Client: At the heart of this site is an asparagine, in a loop of the transposon Tn10 TetD protein. My binder is an antibody Fv.

Target: MDLLKDMNTAMKYIEENLTNEIDFKVVARLAHCSEYHFKRMFSFLAGISLSEYIRRRRLSLAAFELHKSNVKVIDIALKCKRQIVPTY

Starting design: VH: EVQLVQSGAEVKKPGESLKISCKGSGYDFANLWLGWVRQMPGKGLEWMGMILPQDSIKRYSPSFQGQVTISADKSITTAYLQWSSLKASDTAMYYCARGLGVKDKDGKVPWGQGTLVTVSS VL: DIVMTQTPLSSPVTLGQPASISCRSSQSLVTPIGVNRLSWLQQRPGQPPRLLIYKASNRASGVPDRFSGSGAGTDFTLKISRVEAEDVGVYYCMQDYKVPRTFGGGTKVEIK

In silico complex, binder last:
Amino acid sequence: MDLLKDMNTAMKYIEENLTNEIDFKVVARLAHCSEYHFKRMFSFLAGISLSEYIRRRRLSLAAFELHKSNVKVIDIALKCKRQIVPTY
Amino acid sequence: EVQLVQSGAEVKKPGESLKISCKGSGYDFANLWLGWVRQMPGKGLEWMGMILPQDSIKRYSPSFQGQVTISADKSITTAYLQWSSLKASDTAMYYCARGLGVKDKDGKVPWGQGTLVTVSS
Amino acid sequence: DIVMTQTPLSSPVTLGQPASISCRSSQSLVTPIGVNRLSWLQQRPGQPPRLLIYKASNRASGVPDRFSGSGAGTDFTLKISRVEAEDVGVYYCMQDYKVPRTFGGGTKVEIK
């Protein structure tokens, strides 16, 4: 699916720039949609805002060298949902 | 205009503590990574570490981990490099430098002017 | 850590002649989206370093067009097409792809 592929490409850019400033115009271009649309799609899939995801990734980094070359938005969504969904 | 202005030269004795500063202006200090670089006399550049002030996230070179402390105060847009106990081998020029950001369209981001630290008995 | 190796260590050059500096990295500097995270810095005598080239080939503003960067992956080159007296100094390559960020050992350009 071109939409998910485009989102994965944009997420690779975000992951490669966690130790630099992230240009959201580049994110939008890679995703072939507006910044607004990308952020809303990410929030729907992941259950947290893109900015909160970036903050958590930057905070979590030093202990683990994680999955840098092949980041998929589906894997991010699954990881975020496990951390957010409460257990009864 | 983006500026990084460092504190003045220091002459110290081994075992003394020291905290040097780098004041940033003209940019969003809290949200850009700021790094420290050592240059020993007559030697090349060595990356020491960096900080993202907004979240106080720090990354150190393995060679400097545990040897120095990097910190920042967002309210006065100032980063710090700190030793608890100086050694003679800490004698060097120390630079602060910021990474290229999105708003730096001309690619022109200054380094700090440098702080010379001399540690001798 | 990514090791950055520069050659030559010293480059004496006649005014108006070209200079070429090589930088080799121990790992590829190409990101998953195709960006080479390699910069070139100039340090004139008694001055702090300044950025010349970023992302392997982009000149920083105010840098004369006699400076050019090329290369990809692990092999990068800085060229000065006609060396001028103001170009005397030490040149460093630097990578910002991985932490820790690392520099090459430097190449001293001087007039012979």
């Amino acid at each position: 699916m071109d939409l998910l592929k485009d989102m994965n490409t944009a997420m690779k850019y975000i992951e490669e720039n966690l130790t630099n400033e992230i240009d959201f115009k580049v994110v939008a271009r890679l995703a072939h949609c507006s910044e607004y649309h990308f952020k809303r799609m990410f929030s729907f899939l992941a259950g947290i805002s893109l900015s909160e995801y970036i903050r958590r990734r930057r905070l979590s980094l030093a202990a683990f060298e994680l999955h840098k070359s092949n980041v998929k938005v589906i894997d991010i969504a699954l990881k975020c949902k496990r951390q957010i969904v409460p257990t009864y | 205009e983006v500026q990084l202005v460092q504190s003045g030269a220091e002459v110290k004795k081994p075992g003394e503590s020291l905290k040097i500063s780098c004041k940033g202006s003209g940019y969003d200090f809290a949200n850009l990574w700021l790094g420290w670089v050592r240059q020993m006399p007559g030697k090349g550049l060595e990356w020491m570490g960096m900080i993202l002030p907004q979240d106080s996230i720090k990354r150190y070179s393995p060679s400097f981990q545990g040897q120095v402390t990097i910190s920042a105060d967002k309210s006065i847009t100032t980063a710090y490099l700190q030793w608890s106990s100086l050694k003679a081998s800490d004698t060097a020029m120390y630079y602060c430098a910021r990474g290229l950001g999105v708003k730096d369209k001309d690619g022109k981001v200054p380094w700090g002017q440098g702080t010379l630290v001399t540690v001798s008995s | 850590d990514i090791v950055m190796t520069q050659t030559p260590l010293s480059s004496p050059v006649t005014l108006g002649q070209p200079a070429s500096i090589s930088c080799r990295s121990s790992q590829s500097l190409v990101t998953p989206i195709g960006v080479n995270r390699l910069s070139w810095l100039q340090q004139r005598p008694g001055q702090p370093p300044r950025l010349l080239i970023y992302k392997a080939s982009n000149r920083a503003s105010g840098v004369p067009d006699r400076f050019s960067g090329s290369g990809a992956g692990t092999d990068f080159t800085l060229k000065i097409s006609r060396v001028e007296a103001e170009d005397v100094g030490v040149y460093y390559c630097m990578q910002d792809y991985k932490v820790p960020r690392t520099f090459g050992g430097g190449t001293k350009v001087e007039i012979k």

Consultant: That is Asn20, flanked by Thr19 and Glu21. Numbering is sequential along each chain; binder residues carry VH or VL, and the others are the target's. All structures and binding effects here are predicted, not measured.

Client: VL Arg101, in CDR-L3, hydrogen-bonds to Asn20 and the Thr19 backbone. Tag VL Arg101Leu: better, worse or tie.

Consultant: Predicted worse, so the start remains the working design. The variant cannot be placed reliably, but leucine's side chain cannot donate those hydrogen bonds, a likely cause.

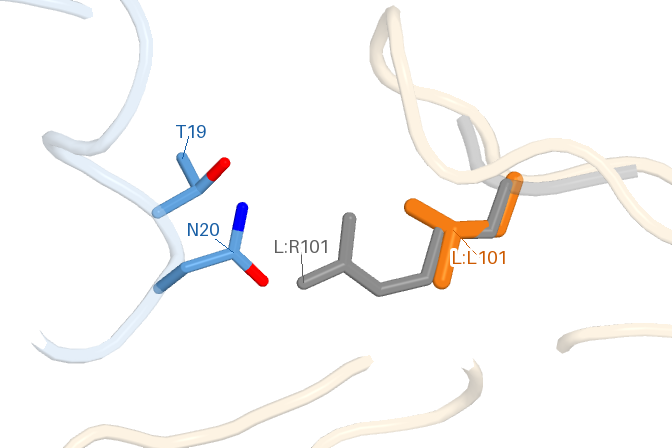
VL Arg101Leu overlaid on the earlier pose near Thr19 and Asn20, with the old side chain gray, the new orange and the target blue. Each close-up shows one of several predicted models, with close polar atoms joined by dashes; the description keeps to bonds found in a majority of the models.

Client: VH Val102 touches Glu21 and Asp23, its backbone bonding to Glu21; VL Tyr97 has no lasting contact. Is VH Val102Pro with VL Tyr97Arg worse than the working design?

Consultant: No, it's predicted better, and both changes stay. VH Pro102 rests on Asp23, while VL Arg97 finds no steady partner. VH Trp33 switches its hydrogen bond from the Leu18 backbone to Asn20's, and its own backbone bonds to Glu21; the VL Ile33 backbone bonds to Glu16. The interface may settle more favorably, though neither change can be credited alone.

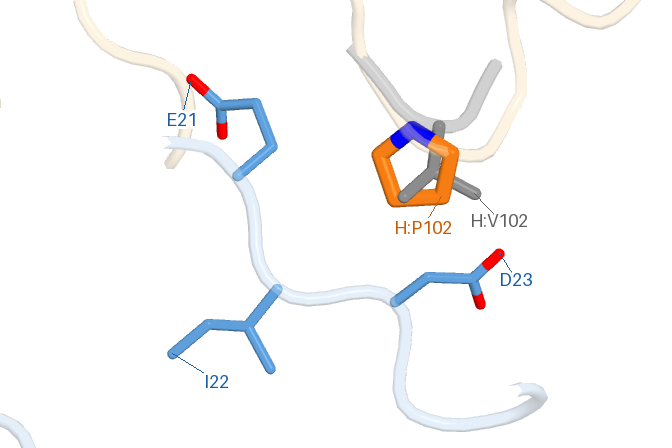
VH Val102Pro beside Glu21, Ile22 and Asp23.

Client: VH Leu32, in CDR-H1, lies against Glu21. Sort VH Leu32Trp: stronger binder, weaker binder or no change.

Consultant: Weaker, as modelled, so leucine stays. Tryptophan still meets Glu21, perhaps adding bulk without benefit, but the contacts don't explain the loss.

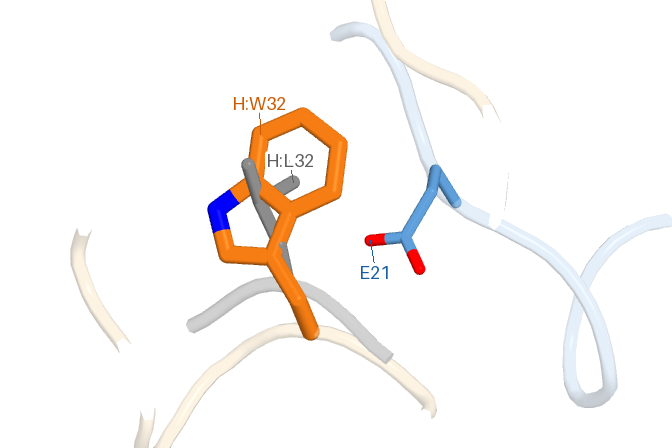
VH Leu32Trp beside Glu21.

Client: VL Pro32, in CDR-L1, only grazes Glu16. What happens to binding with VL Pro32Ser?

Consultant: It's predicted to rise sharply, and serine joins the working design. It touches Lys12 and hydrogen-bonds to Glu16 through both backbone and side chain. Proline has neither an amide hydrogen nor a hydroxyl to offer a carboxylate, which probably explains the gain. VL Thr31 and VL Ile33 give up their bonds to Glu16, but VL Arg97 now forms a salt bridge with it, and VL Ile33 reaches Leu30.

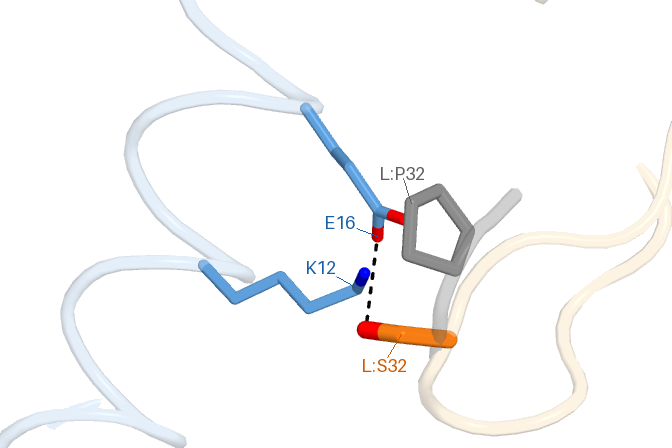
VL Pro32Ser beside Lys12 and Glu16.

Client: VH Lys58, in CDR-H2, skims Ala62. Your verdict on VH Lys58Thr: help, hindrance or neither?

Consultant: Neither, really, by prediction, so lysine stays. Threonine also hardly reaches Ala62, suggesting a peripheral position. A new salt bridge from VH Arg59 to Glu65 brings no evident net benefit.

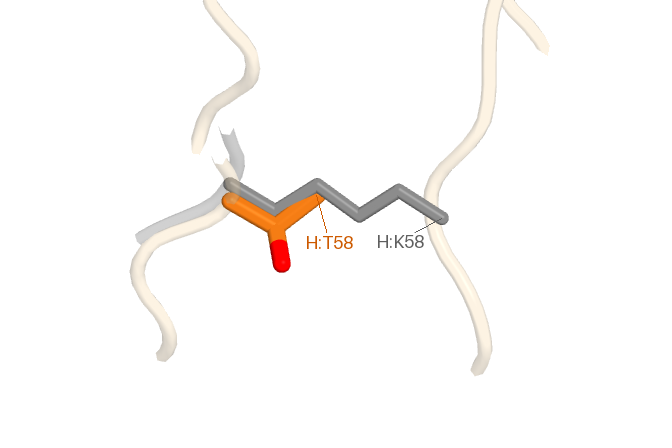
VH Lys58Thr, with no target residue close enough to draw.

Client: VL Ser32 touches Lys12 and bonds to Glu16. Does VL Ser32Phe strengthen binding?

Consultant: No, predicted binding gets far weaker, so serine stays. Phenylalanine spreads over Thr9, Lys12, Tyr13 and Glu16 and keeps the backbone bond. Broader contact apparently cannot replace the hydroxyl's bond to Glu16.

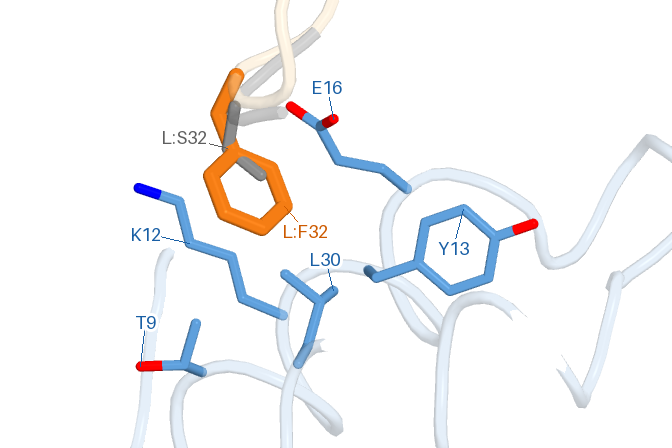
VL Ser32Phe among Thr9, Lys12, Tyr13, Glu16 and Leu30.

Client: For that same serine by Lys12 and Glu16, tag VL Ser32Tyr: better, worse or tie.

Consultant: Worse, as computed, and not kept. Tyrosine touches Thr9 and Lys12, but only its backbone bonds to Glu16. Its hydroxyl probably sits too far out to stand in for serine's.

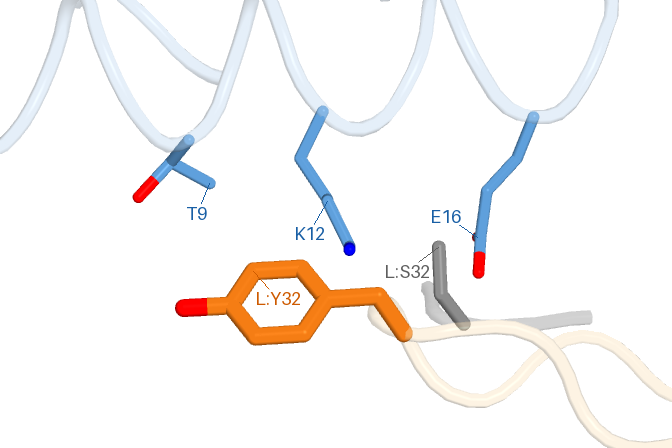
VL Ser32Tyr beside Thr9, Lys12 and Glu16.

Client: VH Gly99 has no stable contact, and the VL Asp96 backbone bonds to Asn20. Is VH Gly99Asn with VL Asp96Asn worse?

Consultant: Yes, predicted worse, so both are dropped. VH Asn99 bonds to Glu21 and VL Asn96 adds a side-chain bond to Asn20, but VL Arg37 leaves Asn20 for Asn17. New donors may be displacing a useful partner, though this step cannot separate the changes.

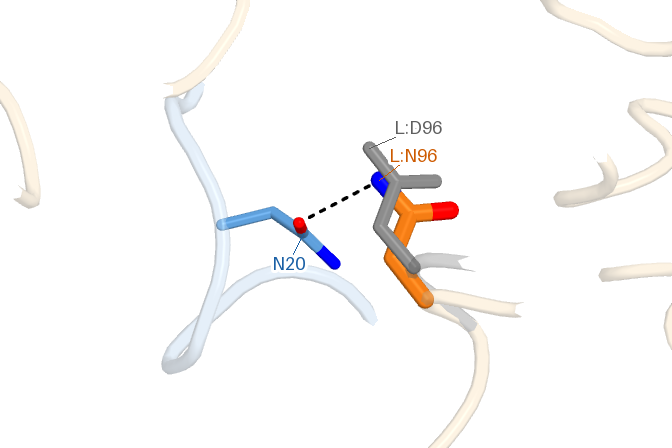
VL Asp96Asn beside Asn20.

Client: VH Gly101, in CDR-H3, brushes Glu21. Which bin for VH Gly101Ser: stronger, weaker or no change?

Consultant: Stronger, by prediction, and it enters the working design. Serine also just brushes Glu21, so contacts don't explain this. Replacing flexible glycine might steady the loop.

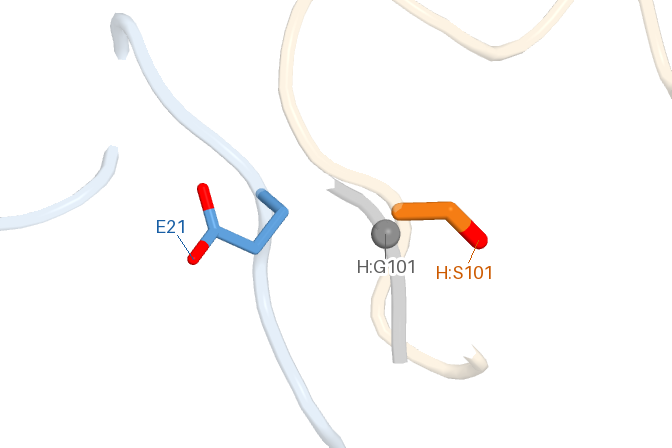
VH Gly101Ser beside Glu21.

Client: VH Lys58 skims Ala62, while VL Ser32 engages Lys12 and Glu16. What happens with VH Lys58Ile plus VL Ser32Phe?

Consultant: Binding is expected to fall steeply, and neither is kept. No dependable pose emerges. Phenylalanine is the likelier culprit, given its showing alone, but isoleucine's share is unknown.

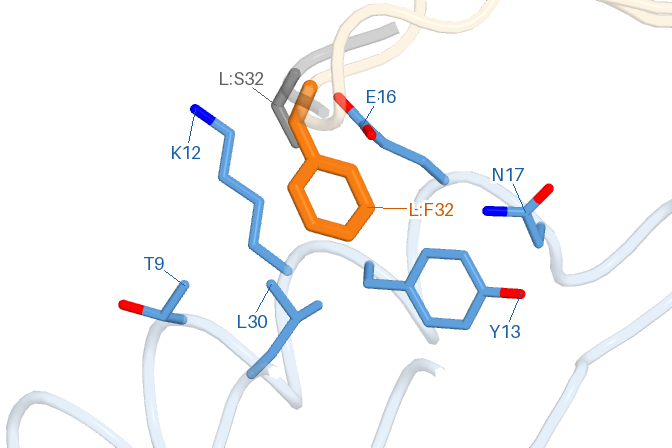
VL Ser32Phe overlaid on the earlier pose near Lys12, Tyr13 and Glu16.

Client: VL Arg101 still bonds to Asn20 and the Thr19 backbone. In this working design, is VL Arg101Leu a help, a hindrance or neither?

Consultant: A major predicted hindrance, so arginine stays. Again the pose is uncertain. The changes adopted since apparently cannot cover for its hydrogen bonds to the target loop.

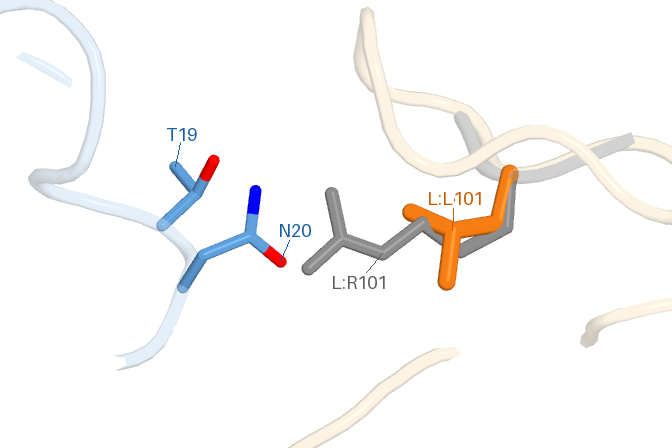
VL Arg101Leu overlaid on the earlier pose near Thr19 and Asn20.

Client: In CDR-L1, VL Ile33 sits against Tyr13 and Leu30; VL Arg37 touches and bonds to Asn20 and forms a salt bridge with Glu21. Does VL Ile33Leu with VL Arg37Lys strengthen binding?

Consultant: No, modelled binding gets far weaker, and both are dropped. VL Leu33 keeps Tyr13 but loses Leu30; VL Lys37 bonds to Asn17 and Asn20 but misses Glu21. The salt bridge from VL Lys55 to Glu21 also goes, as does VL Arg101's bond to Asn20. Shape and reach seem to matter even when charge and hydrophobicity are preserved, though either change could be responsible.

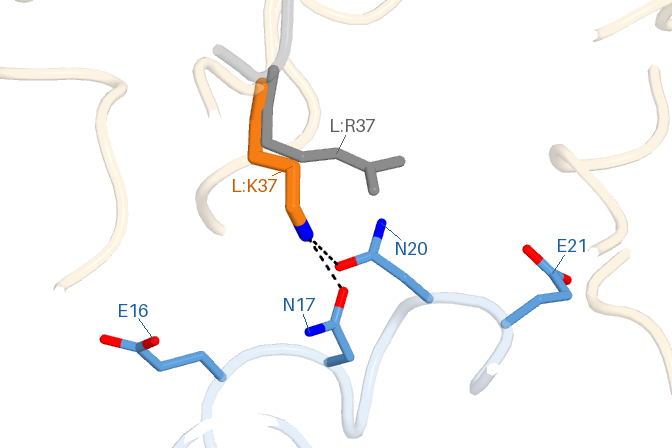
VL Arg37Lys among Glu16, Asn17, Asn20 and Glu21.

Client: Take that arginine alone, partnered with Asn20 and Glu21. Tag VL Arg37Tyr: better, worse or tie.

Consultant: Predicted worse, so arginine remains. Tyrosine leans on Asn20 and bonds to Asn17 instead. Losing the Asn20 hydrogen bond and the positive charge facing Glu21 is the probable cost.

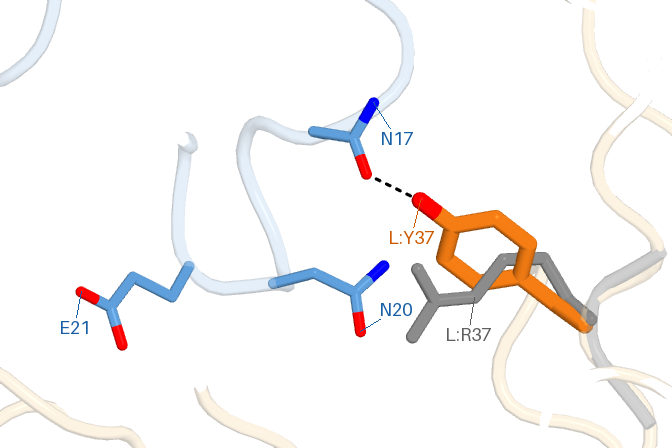
VL Arg37Tyr beside Asn17, Asn20 and Glu21.

Client: VH Ile57 rests on the target's helical Arg58 and Leu59; VL Ser32 meets Lys12 and Glu16. Is VH Ile57Leu with VL Ser32Met worse?

Consultant: Yes, far worse in prediction; neither carries forward. VH Leu57 keeps the same partners. VL Met32 touches Lys12, Tyr13 and Glu16 but retains only the backbone bond, and VH Trp33 loses its bond to the Asn20 backbone. The missing hydroxyl fits the earlier pattern, although this step doesn't isolate it.

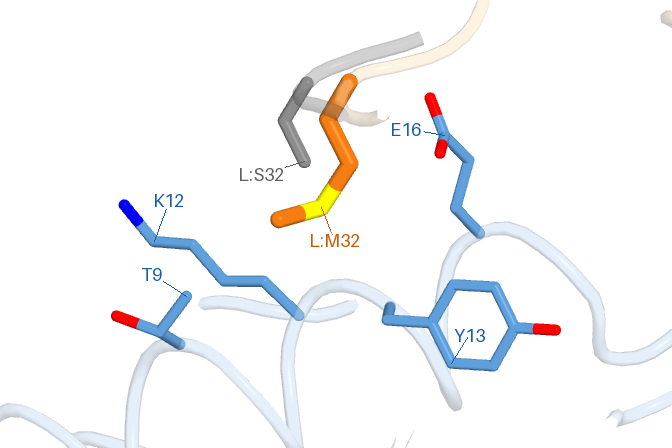
VL Ser32Met among Thr9, Lys12, Tyr13 and Glu16.

Client: VH Leu100 lies against Glu21, and VL Thr31 scarcely reaches Glu16. Sort VH Leu100His with VL Thr31Lys: stronger, weaker or no change.

Consultant: Much weaker, as computed, so both are dropped. VH His100 hardly meets Glu21. VL Lys31 bonds to Asn17, Asn20 and the Glu16 backbone, but VL Arg97 loses its Glu16 salt bridge and VL Arg101 its Asn20 bond. Competition among polar groups, reduced packing or both may be responsible.

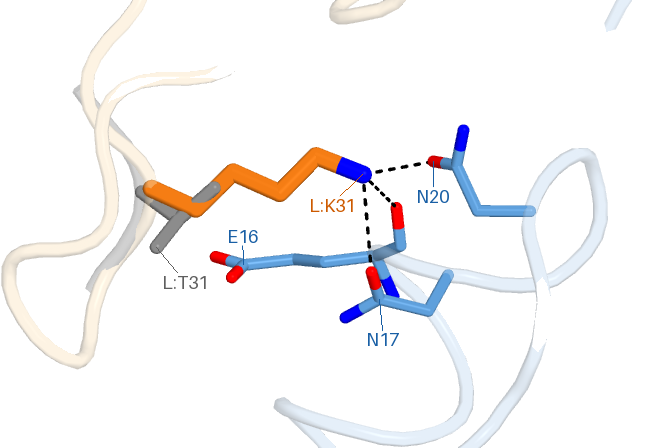
VL Thr31Lys beside Glu16, Asn17 and Asn20.

Client: Which design comes out best overall?

Consultant: The one carrying VH Gly101Ser, VH Val102Pro, VL Pro32Ser and VL Tyr97Arg. It is predicted to bind far better than the start, with a confidently modelled interface.

Its sequence: VH: EVQLVQSGAEVKKPGESLKISCKGSGYDFANLWLGWVRQMPGKGLEWMGMILPQDSIKRYSPSFQGQVTISADKSITTAYLQWSSLKASDTAMYYCARGLSPKDKDGKVPWGQGTLVTVSS VL: DIVMTQTPLSSPVTLGQPASISCRSSQSLVTSIGVNRLSWLQQRPGQPPRLLIYKASNRASGVPDRFSGSGAGTDFTLKISRVEAEDVGVYYCMQDRKVPRTFGGGTKVEIK

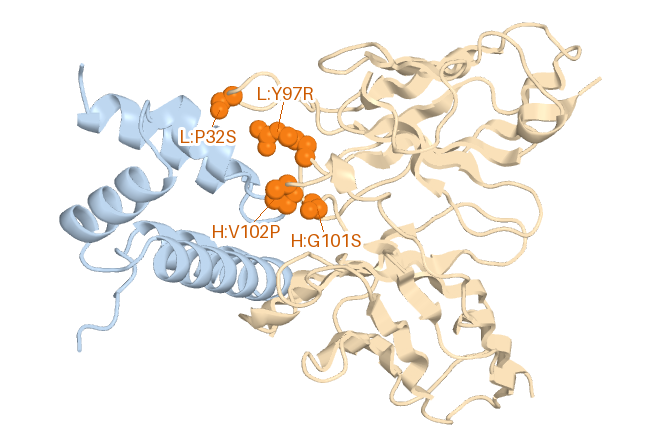
The whole final complex, with the target pale blue, the binder pale orange and side chains differing from the start as orange spheres.

Client: So what does this target want?

Consultant: The predictions favor well-placed donors and positive charges around Glu16, Asn20 and Glu21. For Glu16, that means small, hydroxyl-bearing VL Ser32, accompanied by VL Arg97. For the loop, it means the long, branched donors of VL Arg101 and VL Arg37, with VL Lys55 also facing Glu21. In CDR-H3 they favor VH Ser101, between VH Leu100 and VH Pro102.

Hydrophobic side chains complete the modelled interface, though their individual worth is untested: VH Trp33, VH Met50 and VL Val99 around Thr19, VL Ile33 on Tyr13 and Leu30, and VH Leu52 and VH Ile57 by Arg58.

The predictions argue against proline or bulky residues at VL position 32, tryptophan at VH position 32, and replacing either loop-binding arginine. They also suggest caution with extra donors near Asn20, where new hydrogen bonds can come at the expense of existing ones.